# Reading a minibinder interface on a Pecanex-like protein

The target is a Pecanex-like protein from Glossina, possibly a single domain of it: MLVKRIPFAALLSMASYATYKMPPDQYPYAFTACAVALVSGSLGVLRGPQHPRGLVNQILTSLMDFAPLPLMNIQIYLEAKPLYAFAHAFSLIPLGIDILVKLFGDECDDKAAEALKLANNLINVASLTVISVVDDNYMYFFVMLSYLMAQASLLYGHCENCIWTERMHLLFFTLFFFVSSKAVTDKNVVVNFSKLKFYLFNRDNRGY

The starting design is a 66-residue, three-helix minibinder: ARSFDSDDDYLRYRLDVRHDVVFGGYPSPEFILLFLIRLFARARGDSGAADAAYYDYYDRLARRRR

Predicted structure:
């Protein structure tokens, strides 16, 4: 169905834009997150919803569920608190376990791997929230919020009449990459939260 | 490796798993620890007791949800 391809096309388009904004020579960890989204979006557009999908789709789902937030945390922390940046590489362990479970595991193992996924996501969400407060940077908060909404959207999908579960999930991931590109590259917008408040209260620049 | 007939079947499975984990109490430290112990025991080829403990705990969690 062509309608199911539109959210994947949106993700592909935004990941392409984010890649342009975050080239691999300056932003290697953010670029890697975008590369995962490029592959996932491209396959979603090209394969269509009626094609049987096997292990490749399951592995890409794991990569999309695990990789973007820790990689963005590494990228953000390299600018703010470099000592702690590579601590987020701990997320490779639950990613590897989730992939192994998809290769060799059963239904019981899927639940254990999902529990590890949720724990990993909460730790990375908490870490991004901490740096948003420490650096007084509301863009990091919006990066965290968009990712949390992307993951929370999957809780609504237990009913056949929910037509938006995958679409909302992909839409919030699209928003995540957009906000991440701004948070990582447009430092003047993010650093100027206090100046934004000053600008809104001081109307000299708005013609009062 | 499990196979699914379509992406919609895989999506429903993913949604069911997440719902069960969030509302079924599976993010317990004991369950995660038993899973990890079993995983390493299987890698070493010595998994019988670890398998039994892991699946017994899973069955107890599944019965509590009923």
């Amino acid at each position: 169905m062509l309608v199911k391809r539109i959210p994947f096309a949106a993700l592909l388009s935004m990941a392409s834009y984010a890649t342009y904004k975050m080239p691999p020579d300056q932003y290697p960890y953010a670029f890697t997150a975008c590369a995962v989204a490029l592959v996932s979006g491209s396959l979603g557009v090209l394969r269509g919803p009626q094609h049987p999908r096997g292990l490749v789709n399951q592995i890409l789902t794991s990569l999309m569920d695990f990789a973007p937030l820790p990689l963005m945390n590494i990228q953000i922390y390299l600018e703010a608190k470099p000592l702690y940046a590579f601590a987020h590489a701990f997320s490779l362990i639950p990613l590897g376990i989730d992939i192994l479970v998809k290769l060799f595991g059963d239904e019981c193992d899927d639940k254990a791997a999902e529990a590890l996924k949720l724990a990993n996501n909460l730790i990375n969400v908490a870490s991004l929230t901490v740096i948003s407060v420490v650096d007084d940077n509301y863009m990091y908060f919006f990066v965290m919020l968009s990712y949390l909404m992307a993951q929370a959207s999957l809780l609504y999908g237990h009913c056949e009449n929910c037509i938006w579960t995958e679409r909302m999930h992909l839409l919030f991931f699209t928003l995540f990459f957009f906000v991440s590109s701004k948070a990582v590259t447009d430092k003047n917008v993010v650093v100027n939260f206090s100046k934004l408040k000053f600008y809104l209260f001081n109307r000299d620049n708005r013609g009062y | 490796a499990r196979s699914f007939d379509s992406d919609d079947d895989y999506l429903r499975y993913r949604l069911d798993v997440r719902h069960d984990v969030v509302f079924g109490g599976y993010p317990s430290p004991e369950f995660i620890l038993l899973f990890l112990i079993r995983l390493f025991a299987r890698a070493r080829g010595d998994s019988g007791a670890a398998d039994a403990a892991y699946y017994d705990y899973y069955d107890r969690l599944a019965r509590r949800r009923r």

The site centers on a mostly helical stretch of the target from I97 to A119, where charged and nonpolar side chains mingle. Nearby lie target L154 and L155, the loop following them, and another loop around P52.

All structures and binding effects here come from computation, not from measurement. Each candidate makes two substitutions in the current lead, initially the starting design, and is compared with it.

## 1. What do D to N at position 5 and F to Y at position 35 do?

Binder D5 grazes target P52, while F35, in helix 2, rests against target I97, V101, D109, A112 and L116.

Prediction: Affinity decreases. N5 remains peripheral, and Y35 loses target V101 and L116. A hydroxyl may suit this largely nonpolar patch poorly, though the substitutions are not separated.

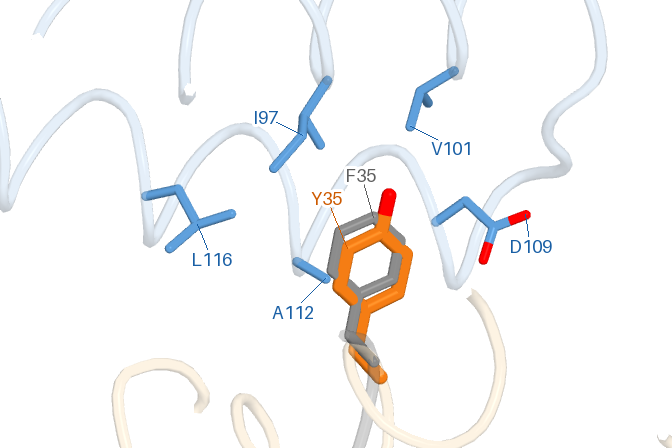
F to Y at position 35 near target I97, V101 and L116, with the old side chain gray, the new one orange and target residues blue. In every panel, a dashed line is a polar contact in that particular model; some don't hold up in repeat predictions, and the text doesn't count them.

## 2. How about L to A at position 36 and Y to F at position 55?

Binder L36 brushes target I97 and L116. Y55, in helix 3, touches target C108 and hydrogen-bonds to D106.

Prediction: This candidate is a poorer predicted binder. A36 has no lasting target contact, and F55 keeps only C108. Either the missing hydroxyl or the reduced nonpolar bulk could be responsible.

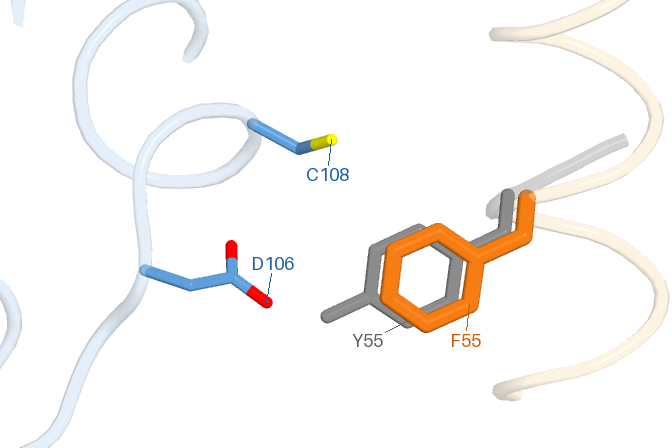
Y to F at position 55, with target D106 and C108.

## 3. What follows from R to W at position 18 and F to Y at position 35?

Binder R18, in helix 1, forms a salt bridge with target E114, hydrogen-bonds to Q151 and lies against L118, L154 and L155. F35 occupies the patch around target I97.

Prediction: Affinity decreases sharply. W18 keeps the leucines but loses the polar bonds, and Y35 trades target L116 for A113. The drop exceeds that of candidate 1, which shares Y35, hinting that tryptophan fits poorly at 18.

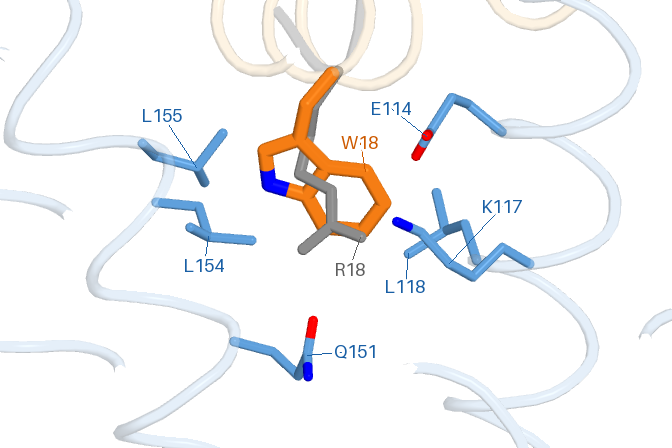
R to W at position 18, with target E114, Q151, L154 and L155.

## 4. What about F to P at position 4 and R to M at position 18?

Binder F4, in the opening loop, leans on target Q58. R18 has its polar links to target E114 and Q151.

Prediction: Affinity is about unchanged. The P4 backbone hydrogen-bonds to target R53, and M18 lies against E114, L154 and L155. Arginine's charge seems dispensable, unless proline compensates.

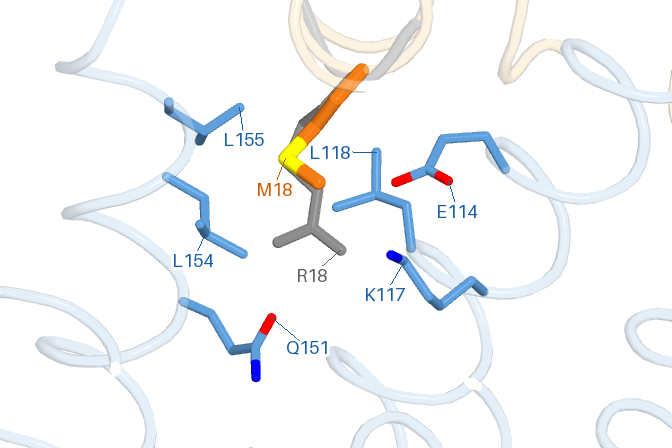
R to M at position 18, with target E114, L154 and L155.

## 5. Do L to Y at position 15 and Y to W at position 26 matter?

Binder L15, in helix 1, meets target L154, G157 and T165. Loop residue Y26 rests on target K111.

Prediction: The pair is predicted to diminish binding. Y15 hydrogen-bonds to the target H158 backbone, while W26 leaves K111 for A115, L118 and A119. Binder V17 also loses K111, so disturbed packing around that lysine may contribute.

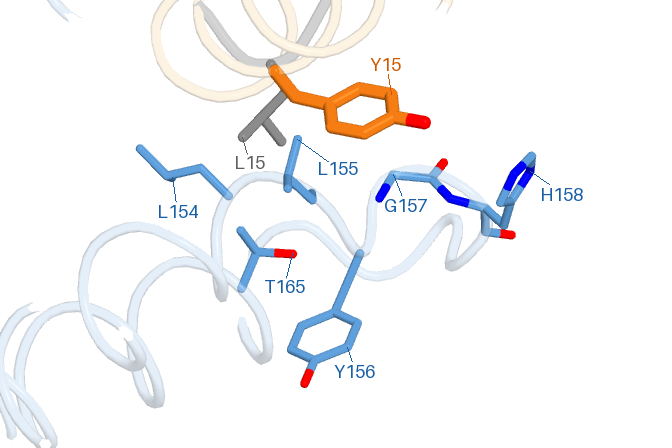
L to Y at position 15, with target L154, G157 and H158.

## 6. What comes of R to F at position 18 and I to T at position 32?

Binder R18 spans target E114, Q151 and the nearby leucines. I32, in helix 2, covers target A115 and L116.

Prediction: Affinity holds roughly steady. F18 touches target E114, L154 and L155, as methionine does, and T32 retains L116. Position 18 appears to accept nonpolar side chains smaller than tryptophan.

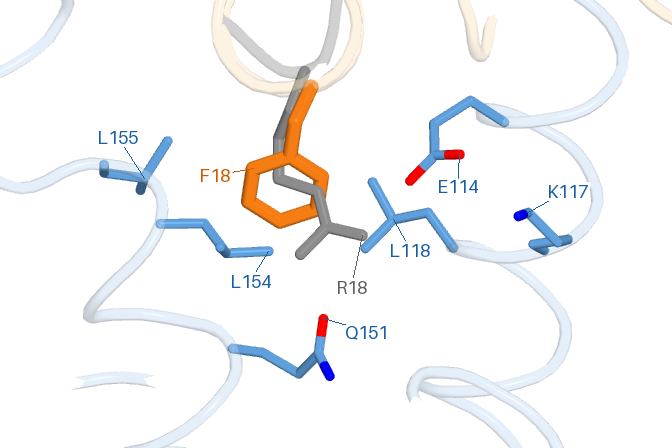
R to F at position 18, with target E114, L154 and L155.

## 7. How do Y to N at position 13 and R to W at position 14 fare?

Binder Y13 touches target E107 and hydrogen-bonds to D110. R14 meets target T61 and pairs with D65.

Prediction: There is little change. N13 preserves the bond to target D110, while W14 contacts T61, D65 and L154 and hydrogen-bonds to E114. These contacts may offset the lost salt bridge.

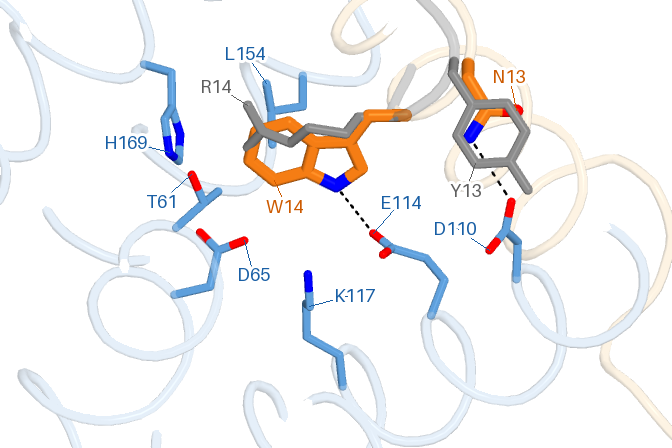
Y to N at position 13 and R to W at position 14, with target D65, D110 and E114.

## 8. And Y to F at position 10 with F to M at position 23?

Binder Y10 lies against target Q58 and T61 and hydrogen-bonds to K102. F23 just reaches target L155.

Prediction: Affinity stays about level. F10 keeps target Q58 and T61 and adds R53, while M23 makes no persistent contact. The hydroxyl at 10 probably contributes little.

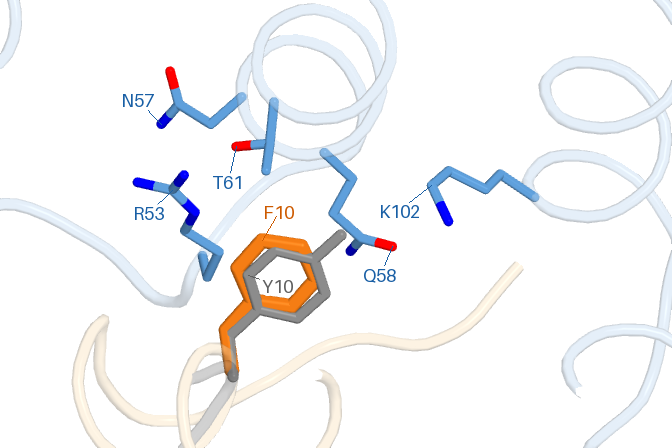
Y to F at position 10, with target R53, Q58, T61 and K102.

## 9. What happens with D to Y at position 7 and L to Y at position 15?

Binder D7 skims target H51 and N57, and L15 sits against target L154, G157 and T165.

Prediction: There is no clear gain or loss. Y7 reaches target P49, P52 and E166, and Y15 hydrogen-bonds to the E166 backbone. Tyrosine can apparently be accommodated at 15, casting some suspicion on W26 in candidate 5.

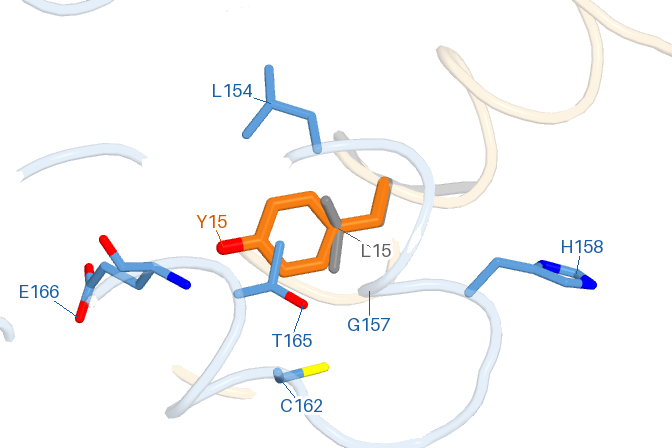
L to Y at position 15, with target L154, C162 and E166.

## 10. What is the effect of F to E at position 4 and V to L at position 22?

Binder F4 contacts target Q58, and V22, in helix 1, contacts target L155.

Prediction: The predicted loss is large. The binder cannot be placed reliably on the target, so contacts offer no explanation and neither substitution can be singled out.

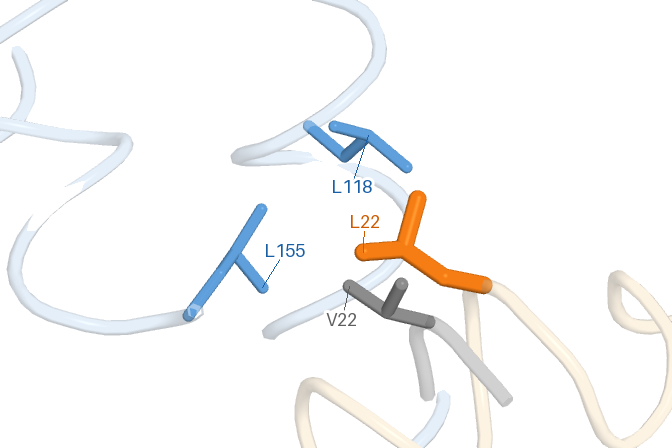
V to L at position 22, with target L118 and L155.

## 11. Where do F to W at position 31 and I to V at position 32 lead?

In helix 2, binder F31 sits on target C108 and A112, and I32 on target A115 and L116.

Prediction: This is a poorer predicted binder. W31 exchanges target C108 for K111, and V32 falls out of steady contact. Since the similarly small threonine is tolerated at 32, the larger ring at 31 is a plausible cause.

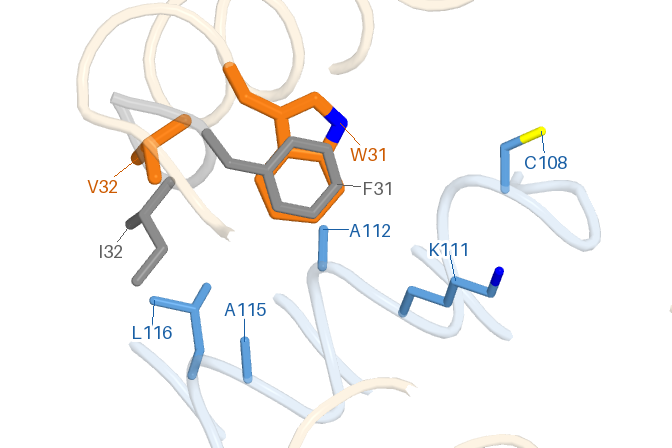
F to W at position 31 and I to V at position 32, with target C108, K111, A112 and L116.

## 12. What do P to A at position 27 and F to V at position 40 bring?

Binder P27, in a loop, grazes target A115. F40, in helix 2, has no regular target contact.

Prediction: Affinity increases, and this candidate becomes the current lead. A27 and V40 remain as peripheral as their predecessors. Elsewhere, binder F31 gains target K111 and F35 loses L116. The contacts do not explain the gain, which might come from how the binder folds.

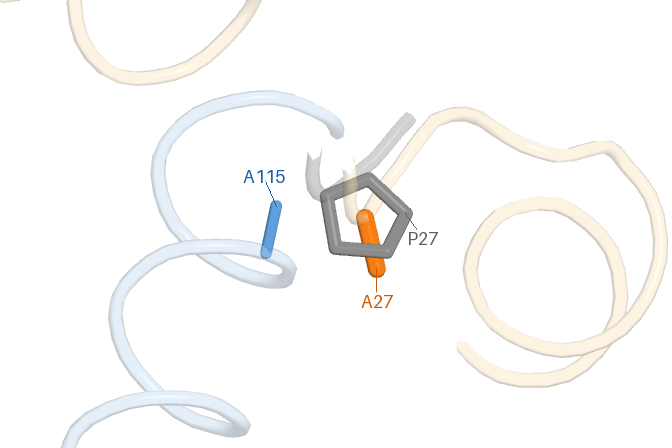
P to A at position 27, with target A115.

## 13. How about D to E at position 20 and V to M at position 22?

Binder D20 forms a salt bridge with target K111, and V22 touches target L155.

Prediction: Affinity is essentially the same. E20 keeps the salt bridge, and M22 adds target L118. Either acid seems able to serve the lysine. Methionine's acceptance also argues against size alone at 22 explaining candidate 10.

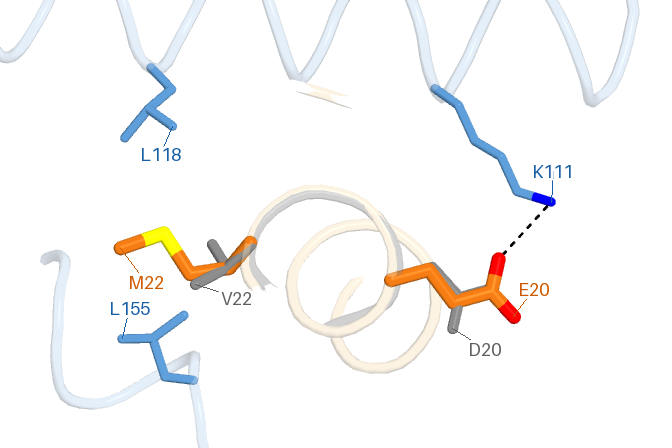
D to E at position 20 and V to M at position 22, with target K111, L118 and L155.

## 14. What follows from D to E at position 8 and L to W at position 15?

Binder D8 pairs with target K4. In the current lead, L15 touches target L154, C162 and T165.

Prediction: The pair is predicted to boost binding, making this the current lead. E8 has no stable target contact. W15 lies against target H158 and C159 and hydrogen-bonds to the G157 backbone, while binder D7 gains a salt bridge with target R53. Tryptophan's broad ring and NH donor may suit this loop, but E8 could share the credit.

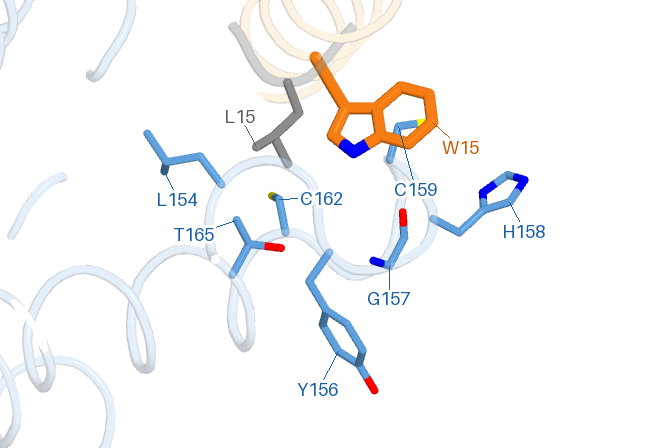
L to W at position 15, with target G157, H158 and C159.

## 15. What do Y to W at position 13 and F to L at position 35 change?

Binder Y13 touches target E107 and hydrogen-bonds to D110. F35 covers target I97, V101, D109 and A112.

Prediction: Affinity decreases, so the current lead stands. W13 touches target D110 without the hydrogen bond, and L35 retains only A112. Leucine probably underfills the patch, though the lost bond may also matter.

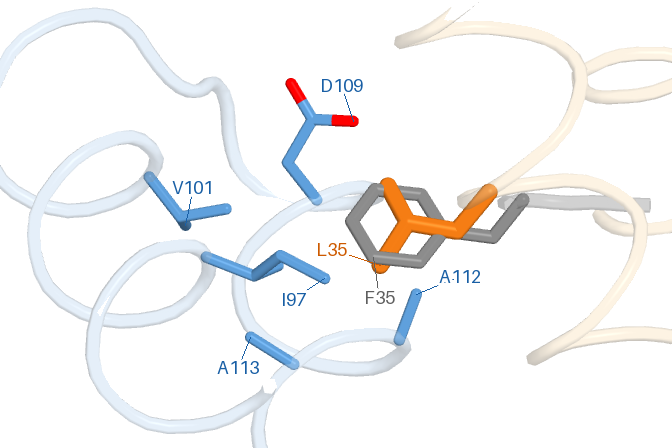
F to L at position 35, with target I97, V101, D109 and A112.

## The resulting design

The best design is candidate 14: ARSFDSDEDYLRYRWDVRHDVVFGGYASPEFILLFLIRLVARARGDSGAADAAYYDYYDRLARRRR

It carries D to E at position 8, L to W at position 15, P to A at position 27 and F to V at position 40. Its predicted binding is far better than the start's, and its interface is modelled with confidence.

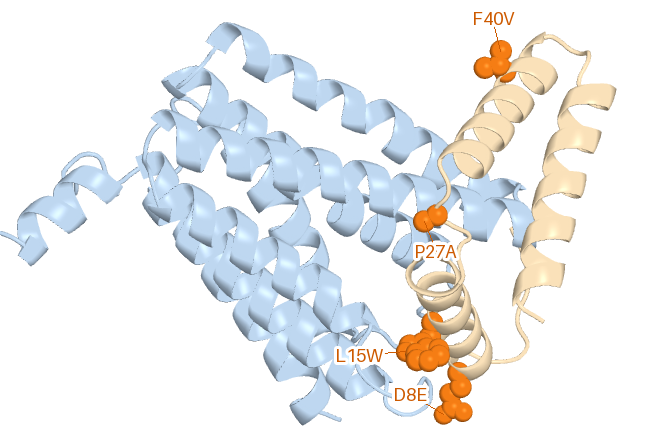
The final complex, with the target pale blue, the binder pale orange and side chains that differ from the start as orange spheres.

## What the target wants

Because substitutions come in pairs, these preferences are inferences. The predictions favor phenylalanine at binder positions 31 and 35, over target C108, A112, I97 and V101, and tryptophan at 15, against the target's G157 to C159 loop.

Around these, the favored design places acids at 7 and 20 opposite target R53 and K111, and arginine at 38 opposite target D109. Tyrosines at 54 and 55 hydrogen-bond to target D109 and D106, and tyrosine or asparagine at 13 bonds to target D110. Position 18 accepts arginine, methionine or phenylalanine against target L154 and L155. At the margins, the predictions favor alanine at 27 together with valine at 40.

They discourage tyrosine or leucine at 35, tryptophan at 13, 18, 26 or 31, alanine at 36 combined with phenylalanine at 55, and especially glutamate at 4 combined with leucine at 22.